The target is a phage tail protein from Pseudomonadota.

Target sequence: MKKFTALTTFIRQLPHGGKQEQWPENIELKVSGKHDGTKVLLHTMSYRAVFSIEGYTYTTYHIEQLSAQIVAWLGTNDDREKLDDPMPNIDVDLLDDETAIIEITVEFEEDVYITPHEEGEIEYGGQRWRLENREHDIAESASVVSKDE

Starting minibinder sequence: DDELIRRAKAGGGINPHAYGRFQRAAAALREVGKLNRAAQIKELKIIKVVAKSQIRYMSDQVRKKPSPEAEEILAEAERLLAEVQRLLAELQ

Modelled complex:
Amino acid sequence: MKKFTALTTFIRQLPHGGKQEQWPENIELKVSGKHDGTKVLLHTMSYRAVFSIEGYTYTTYHIEQLSAQIVAWLGTNDDREKLDDPMPNIDVDLLDDETAIIEITVEFEEDVYITPHEEGEIEYGGQRWRLENREHDIAESASVVSKDE
Amino acid sequence: DDELIRRAKAGGGINPHAYGRFQRAAAALREVGKLNRAAQIKELKIIKVVAKSQIRYMSDQVRKKPSPEAEEILAEAERLLAEVQRLLAELQ
């Protein structure tokens, strides 16, 4: 759920002043098995990301600024043409004359690839496989990047 | 991320984070009477949003994957929302 993690980090850095919580909902898998060179698209993962911000200071960080930054981030960081509902939803309830509680929902879809590996944890089609970009493989590959290569 | 993998395999029945958030809101409702009127209204508005969020999630679950457990959780959330709305009407 790399897209969920990335958007979580992005929103957390915004000056909303509130207490942020987030979780995924409605995780759905669609089996594929299509080969892409040596790797296989095993399935897609579709889910709804939910972000709750209690105590959002809307008088100092306007809701229009939040919506603009989220829409811009999504357009820059995700290909959303295939989604049925590509736009974020924002629900606002004012708590007082300075703060609100906000709920943001965003649909995501992620491809789950597997790659051949003799010691892989996944048995598929009579072979052994590992998840592409597994964090365990980062240490074994001697990669110097802080994120999945 | 063992929890995310477990949920994917279970087909997204009950989200423990969302349910935990809902349980905290229910506990907050039981204590709301200890607050002054302005603070009661603020807390009830927070509880209202949490209850509505749980109803939205559980309505989808009951529709897609019905179970007695999902229906009971939905009914619990509907009761919480109704009580919160009643209290807000009395205070406002």

All structures and binding effects described here, however plausible, are computed predictions rather than measurements.

## Design 1: position 46

Changing the binder's isoleucine 46 to tyrosine is predicted to diminish binding. In the starting design, Ile46 sits in helix 3 and rests against the target's Glu54 and Leu95. With tyrosine, the binder cannot be placed reliably on the target, which suggests that a large ring fits this spot poorly. The starting design remains the current lead.

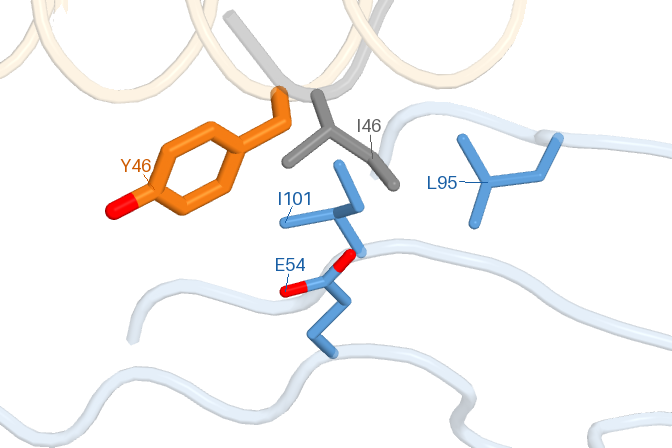
Binder isoleucine 46 (gray) to tyrosine (orange), with target Glu54, Leu95 and Ile101 in blue. Each close-up shows one of several predicted models, with close polar atoms joined by dashes; the text goes by what most predictions agree on, which may be fewer bonds.

## Design 2: position 8

Alanine 8 to isoleucine, in binder helix 1, leaves predicted binding about the same. Neither side chain keeps up any contact with the target, so the added hydrophobic bulk apparently has nothing there to engage. The substitution is not kept.

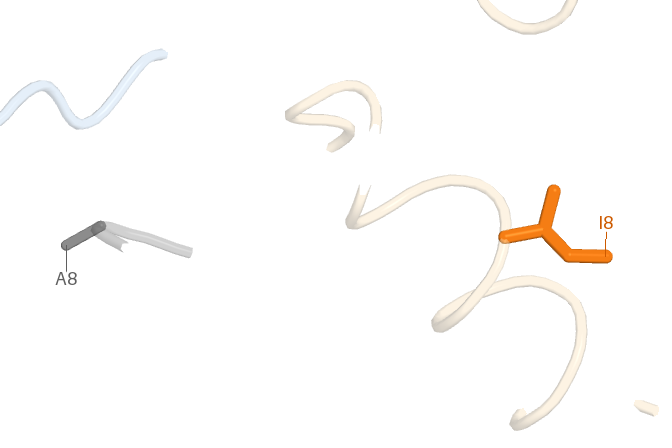
Binder alanine 8 to isoleucine, with the old binder laid onto the new pose.

## Design 3: positions 21 and 56

This design pairs arginine 21 to lysine with arginine 56 to glutamine, and the predicted effect is strongly negative. Binder Arg21, in helix 2, lies against target Trp23, hydrogen bonds to target Ser52 and forms a salt bridge with target Glu103. Binder Arg56, in helix 3, bridges to the target's Glu25 and Glu103.

The variant has no dependable bound arrangement and is dropped. Lysine offers fewer hydrogen bonding options than arginine, and glutamine lacks the charge, so either could be a poor match for this acidic patch. Their shares of the loss cannot be separated here.

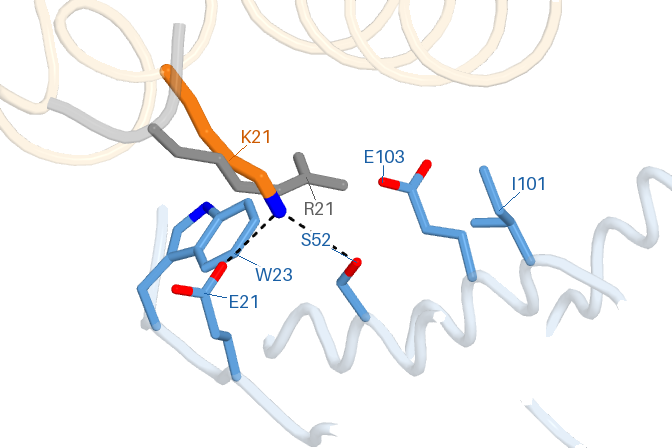
Binder arginine 21 to lysine, with target Glu21, Trp23, Ser52, Ile101 and Glu103.

## Design 4: positions 18 and 45

Alanine 18 to glycine together with lysine 45 to phenylalanine is far inferior by the score. In the current lead, Ala18 in helix 2 touches target Trp23, while Lys45 in helix 3 leans on target Leu95 and hydrogen bonds to the backbone of target Leu94.

No convincing complex emerges for the variant. Glycine removes a methyl group and tends to loosen helices, and a phenylalanine side chain cannot donate that hydrogen bond. Either or both may be responsible, and neither is retained.

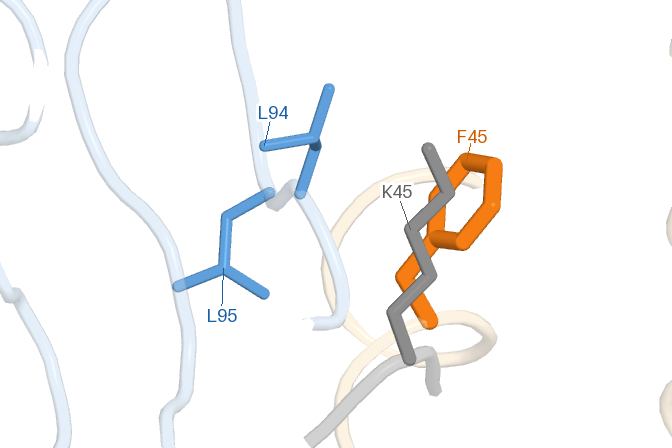
Binder lysine 45 to phenylalanine, beside target Leu94 and Leu95.

## Design 5: position 57

For tyrosine 57 to tryptophan, the predicted effect is negative. The binder's Tyr57, in helix 3, lies against target Glu25, whereas the tryptophan version has an uncertain position on the target. The larger double ring may be hard to accommodate, and the current lead stands.

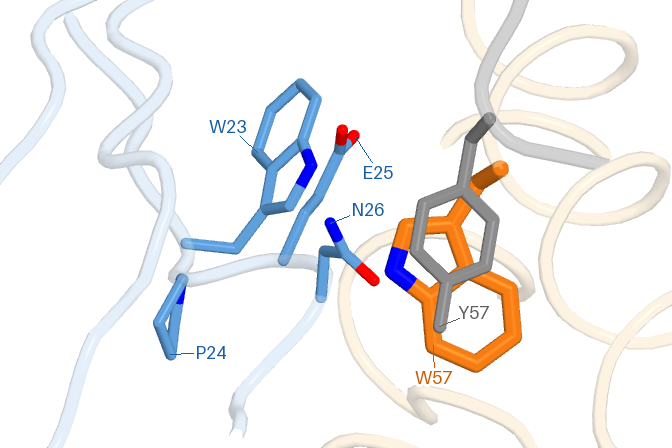
Binder tyrosine 57 to tryptophan, with target Trp23, Pro24, Glu25 and Asn26.

## Design 6: position 61

Glutamine 61 to arginine makes no appreciable difference to the score. Binder Gln61, in helix 3, hydrogen bonds to Asn26 in a target loop, while arginine finds no lasting partner. That bond therefore seems dispensable, though the current lead keeps its glutamine.

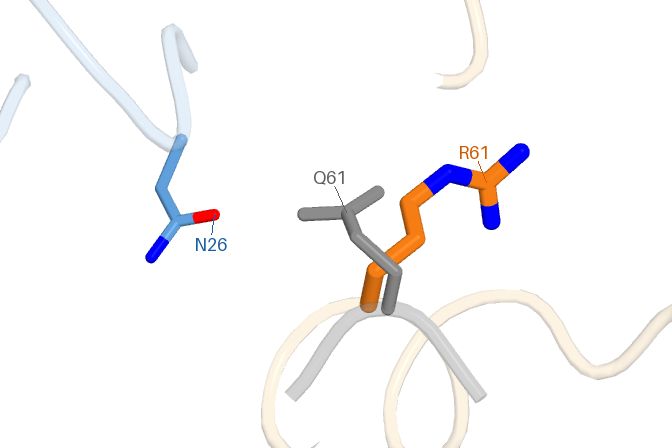
Binder glutamine 61 to arginine, near target Asn26.

## Design 7: positions 34 and 38

Combining lysine 34 to arginine with alanine 38 to glutamate has a neutral predicted effect. These binder positions, in helices 2 and 3 respectively, make no persistent target contact before or after. One substitution preserves a positive charge and the other adds a negative one, but neither is carried forward.

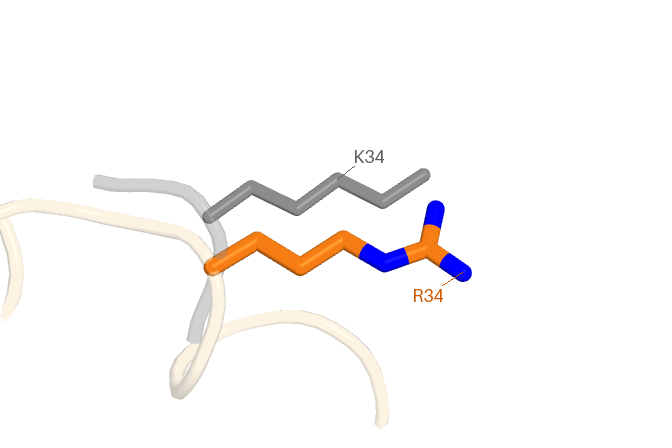
Binder lysine 34 to arginine, with no target residue close enough to draw.

## Design 8: position 57

With tyrosine 57 to phenylalanine, the design scores about level with the current lead. Binder Phe57 still lies against target Glu25 and also touches target Asn26. Taken with the tryptophan result, this suggests that a single aromatic ring suits the site and the hydroxyl adds little. Tyrosine stays.

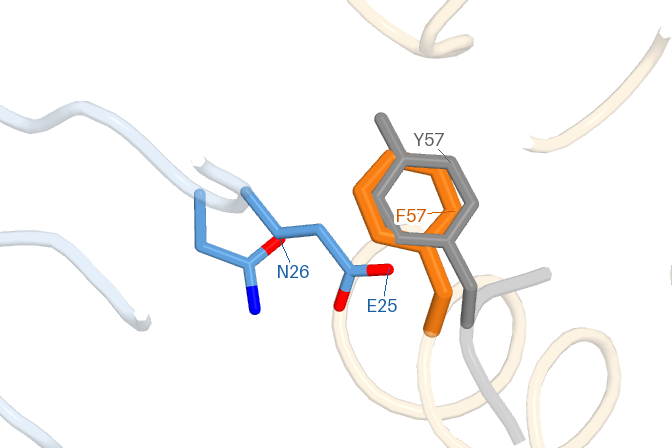
Binder tyrosine 57 to phenylalanine, with target Glu25 and Asn26.

## Design 9: position 46

Isoleucine 46 to phenylalanine is inferior by the score. The isoleucine's fit against target Glu54 and Leu95 gives way to a complex that cannot be modelled with confidence. Since tyrosine behaves the same way, the likely problem is the bulk and shape of the ring, with or without a hydroxyl. The current lead is unchanged.

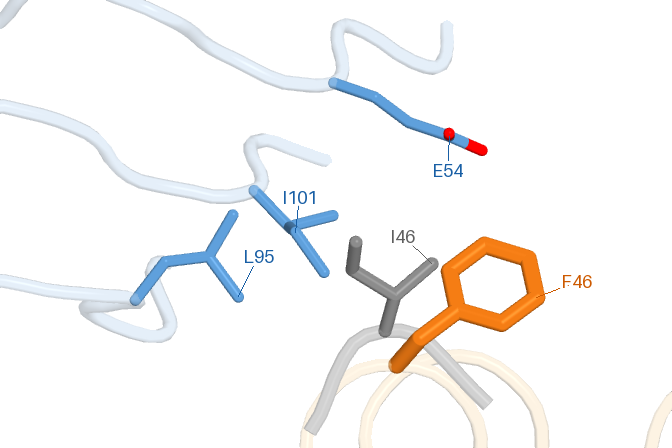
Binder isoleucine 46 to phenylalanine, with target Glu54, Leu95 and Ile101.

## Design 10: position 8

Alanine 8 to leucine is predicted neither to boost nor to diminish binding. Like alanine and isoleucine, leucine at this helix 1 position of the binder has no sustained contact with the target. The site appears to tolerate larger aliphatic side chains without benefiting, and alanine remains.

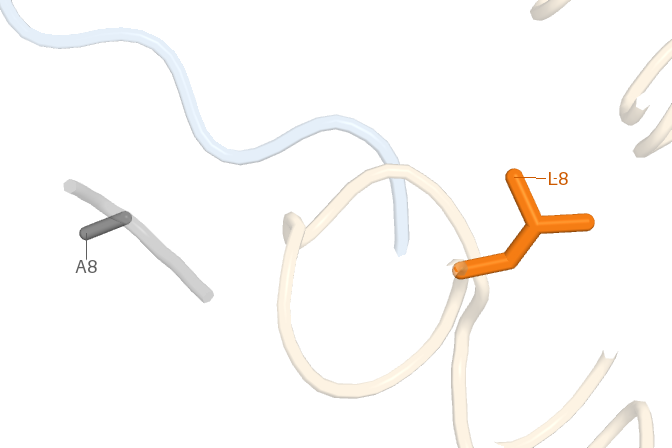
Binder alanine 8 to leucine, with the old binder superimposed on the new pose.

## Design 11: positions 17 and 18

Histidine 17 to tyrosine plus alanine 18 to proline is predicted to boost binding. Both positions, in binder helix 2, keep their contact with target Trp23, and Tyr17 adds a hydrogen bond to target Glu21. Tyrosine reaches farther than histidine, and proline may steady the beginning of the helix, but this design cannot divide the credit.

The gain comes despite losses elsewhere. Binder Arg21 and Lys48 give up their salt bridges to target Glu103 and Asp93 respectively, and binder Lys45 loses its hydrogen bond to the backbone of target Leu94. The design becomes the current lead, with both substitutions carried forward.

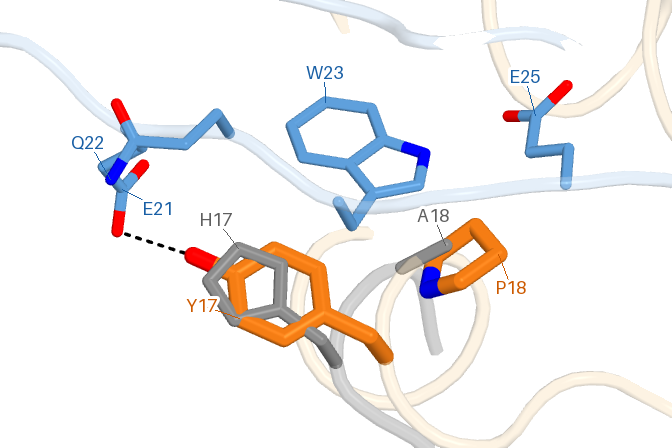
Binder histidine 17 to tyrosine and alanine 18 to proline, with target Glu21, Gln22, Trp23 and Glu25.

## Design 12: position 38

Made alone on the new lead, alanine 38 to glutamate leaves the score essentially where it was. Neither residue at this spot in binder helix 3 engages the target consistently, which agrees with the neutral pairing in design 7. The glutamate is not adopted.

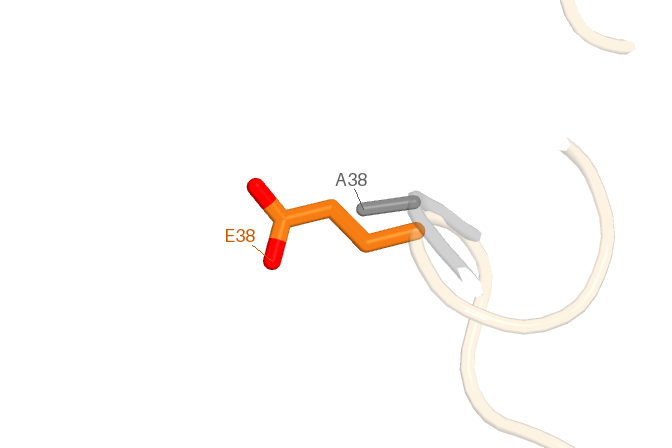
Binder alanine 38 to glutamate, with no target residue near enough to show.

## Design 13: position 46

The predicted effect of isoleucine 46 to valine is neutral. Binder Val46 touches target Glu54 and Leu95 just as isoleucine does. Valine is one carbon smaller but branches in the same way, so the site seems to accept a compact aliphatic side chain more readily than an aromatic ring. The current lead retains isoleucine.

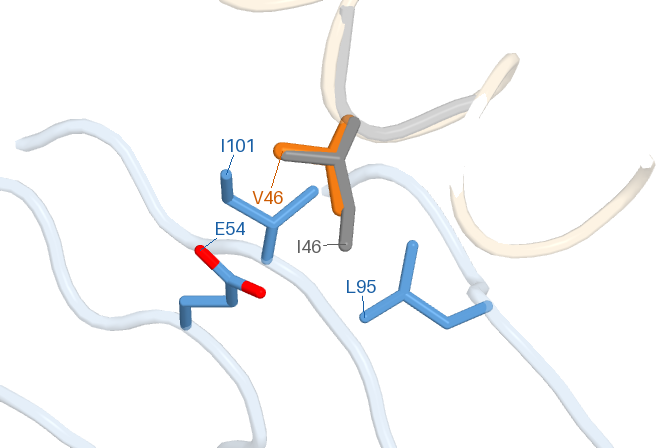
Binder isoleucine 46 to valine, with target Glu54, Leu95 and Ile101.

## Design 14: position 21

Arginine 21 to lysine, this time by itself, is predicted to diminish binding. The binder's lysine still rests on target Trp23 and forms a salt bridge with target Glu21, but the hydrogen bond to target Ser52 disappears. Binder Lys48 also regains its salt bridge with target Asp93.

Positive charge alone thus seems insufficient at this position. Arginine's longer reach and flat guanidinium group probably serve the target's Trp23 and Ser52 better, and it stays in the current lead.

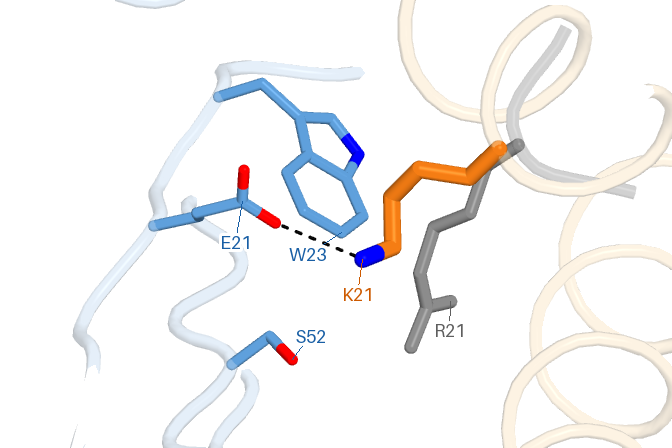
Binder arginine 21 to lysine, with target Glu21, Trp23 and Ser52.

## Design 15: position 54

Glutamine 54 to phenylalanine, in binder helix 3, is superior by the score. Neither side chain holds a contact with the target, so the contacts do not explain the gain. Phenylalanine might improve packing within the binder, though that is conjecture. This design takes over as the current lead.

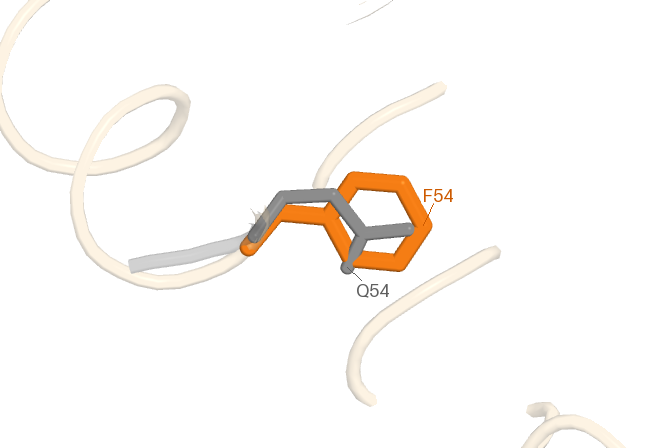
Binder glutamine 54 to phenylalanine, with no target residue within drawing range.

## Design 16: position 81

Leucine 81 to tyrosine has a positive predicted effect. The position lies in binder helix 4 and has no stable target contact with either residue. Elsewhere, binder Lys52 gains a salt bridge with target Asp93. The tyrosine may act indirectly by adjusting how helix 3 meets the target, and it joins the current lead.

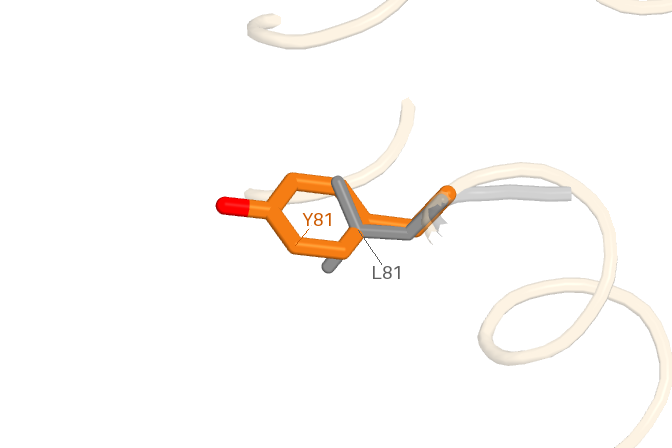
Binder leucine 81 to tyrosine, with no target residue close enough to appear.

## Design 17: position 17

Reverting tyrosine 17 to histidine gives a design that is inferior by the score. Both rings touch target Glu21 and Trp23, but only tyrosine hydrogen bonds to that glutamate. The binder also loses the current lead's hydrogen bond from Lys45 to the backbone of target Leu95, and the salt bridge from Lys52 to target Asp93. Binder Arg24 picks up a salt bridge with target Glu21, while binder Asp60 comes close to the like charge of target Glu25.

Because binder Pro18 is present in both versions, the comparison supports a contribution from Tyr17 itself, plausibly through its hydroxyl. Tyrosine is kept.

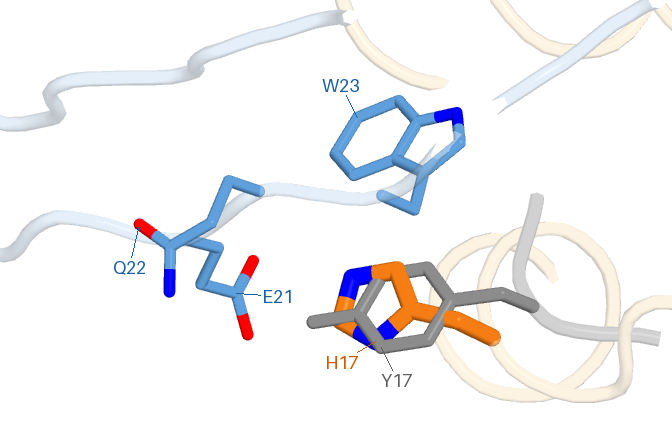
Binder tyrosine 17 to histidine, with target Glu21, Gln22 and Trp23.

## Design 18: positions 17 and 46

Tyrosine 17 to tryptophan, combined with isoleucine 46 to methionine, is predicted to diminish binding. Binder Trp17 still meets target Trp23 but neither touches nor hydrogen bonds to target Glu21. Binder Met46 reaches target Glu54 and Leu95 but misses target Ile101, which isoleucine contacts in the current lead.

Binder Arg21 switches its salt bridge from target Glu21 to Glu103, and binder Arg24 pairs with target Glu21. The binder's Lys45 hydrogen bond and Lys52 salt bridge are again lost. The missing tyrosine hydroxyl would fit the histidine result, but methionine may contribute too. Neither substitution is kept.

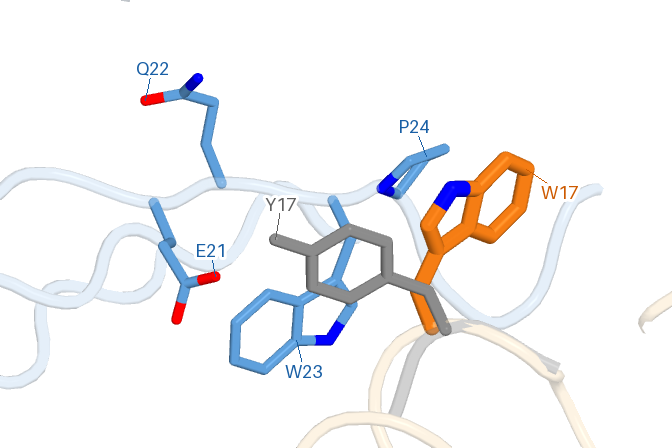
Binder tyrosine 17 to tryptophan, with target Glu21, Gln22, Trp23 and Pro24.

## The final design and what the target wants

Design 16 is the best overall and is far superior to the start by the score. It carries histidine 17 to tyrosine, alanine 18 to proline, glutamine 54 to phenylalanine and leucine 81 to tyrosine, and its interface is predicted with confidence.

Final sequence: DDELIRRAKAGGGINPYPYGRFQRAAAALREVGKLNRAAQIKELKIIKVVAKSFIRYMSDQVRKKPSPEAEEILAEAERLYAEVQRLLAELQ

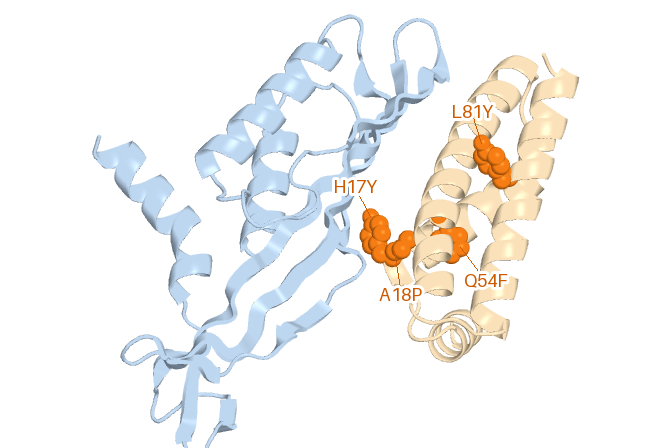
The whole final complex, with the target in pale blue, the binder in pale orange and the side chains that differ from the start as orange spheres.

Around the target's Trp23, the predictions favor side chains that combine close packing with hydrogen bonding. Binder Tyr17 bonds to target Glu21, and binder Arg21 pairs with the same glutamate while reaching target Ser52. Binder Pro18 also touches the tryptophan, although its separate value is untested.

Along binder helix 3, they favor a compact branched residue at position 46, either isoleucine or valine, against target Glu54 and Leu95. Position 57 suits a single aromatic ring, tyrosine or phenylalanine, against target Glu25. Complementary charges line the same helix: binder Lys42 meets target Asp96, binder Lys52 meets target Asp93, binder Arg56 meets target Glu25 and Glu103, binder Asp60 meets target Arg48, and binder Lys64 meets target Glu28. None of these charged binder residues is tested alone. Away from direct contact, the predictions also favor the binder's aromatic Phe54 and Tyr81.

In the binder, the predictions argue against aromatic rings at position 46, tryptophan at 57, lysine at 21 and histidine at 17. Glycine at 18, phenylalanine at 45, glutamine at 56, tryptophan at 17 and methionine at 46 also call for caution, though each appears only as part of an unfavorable pair.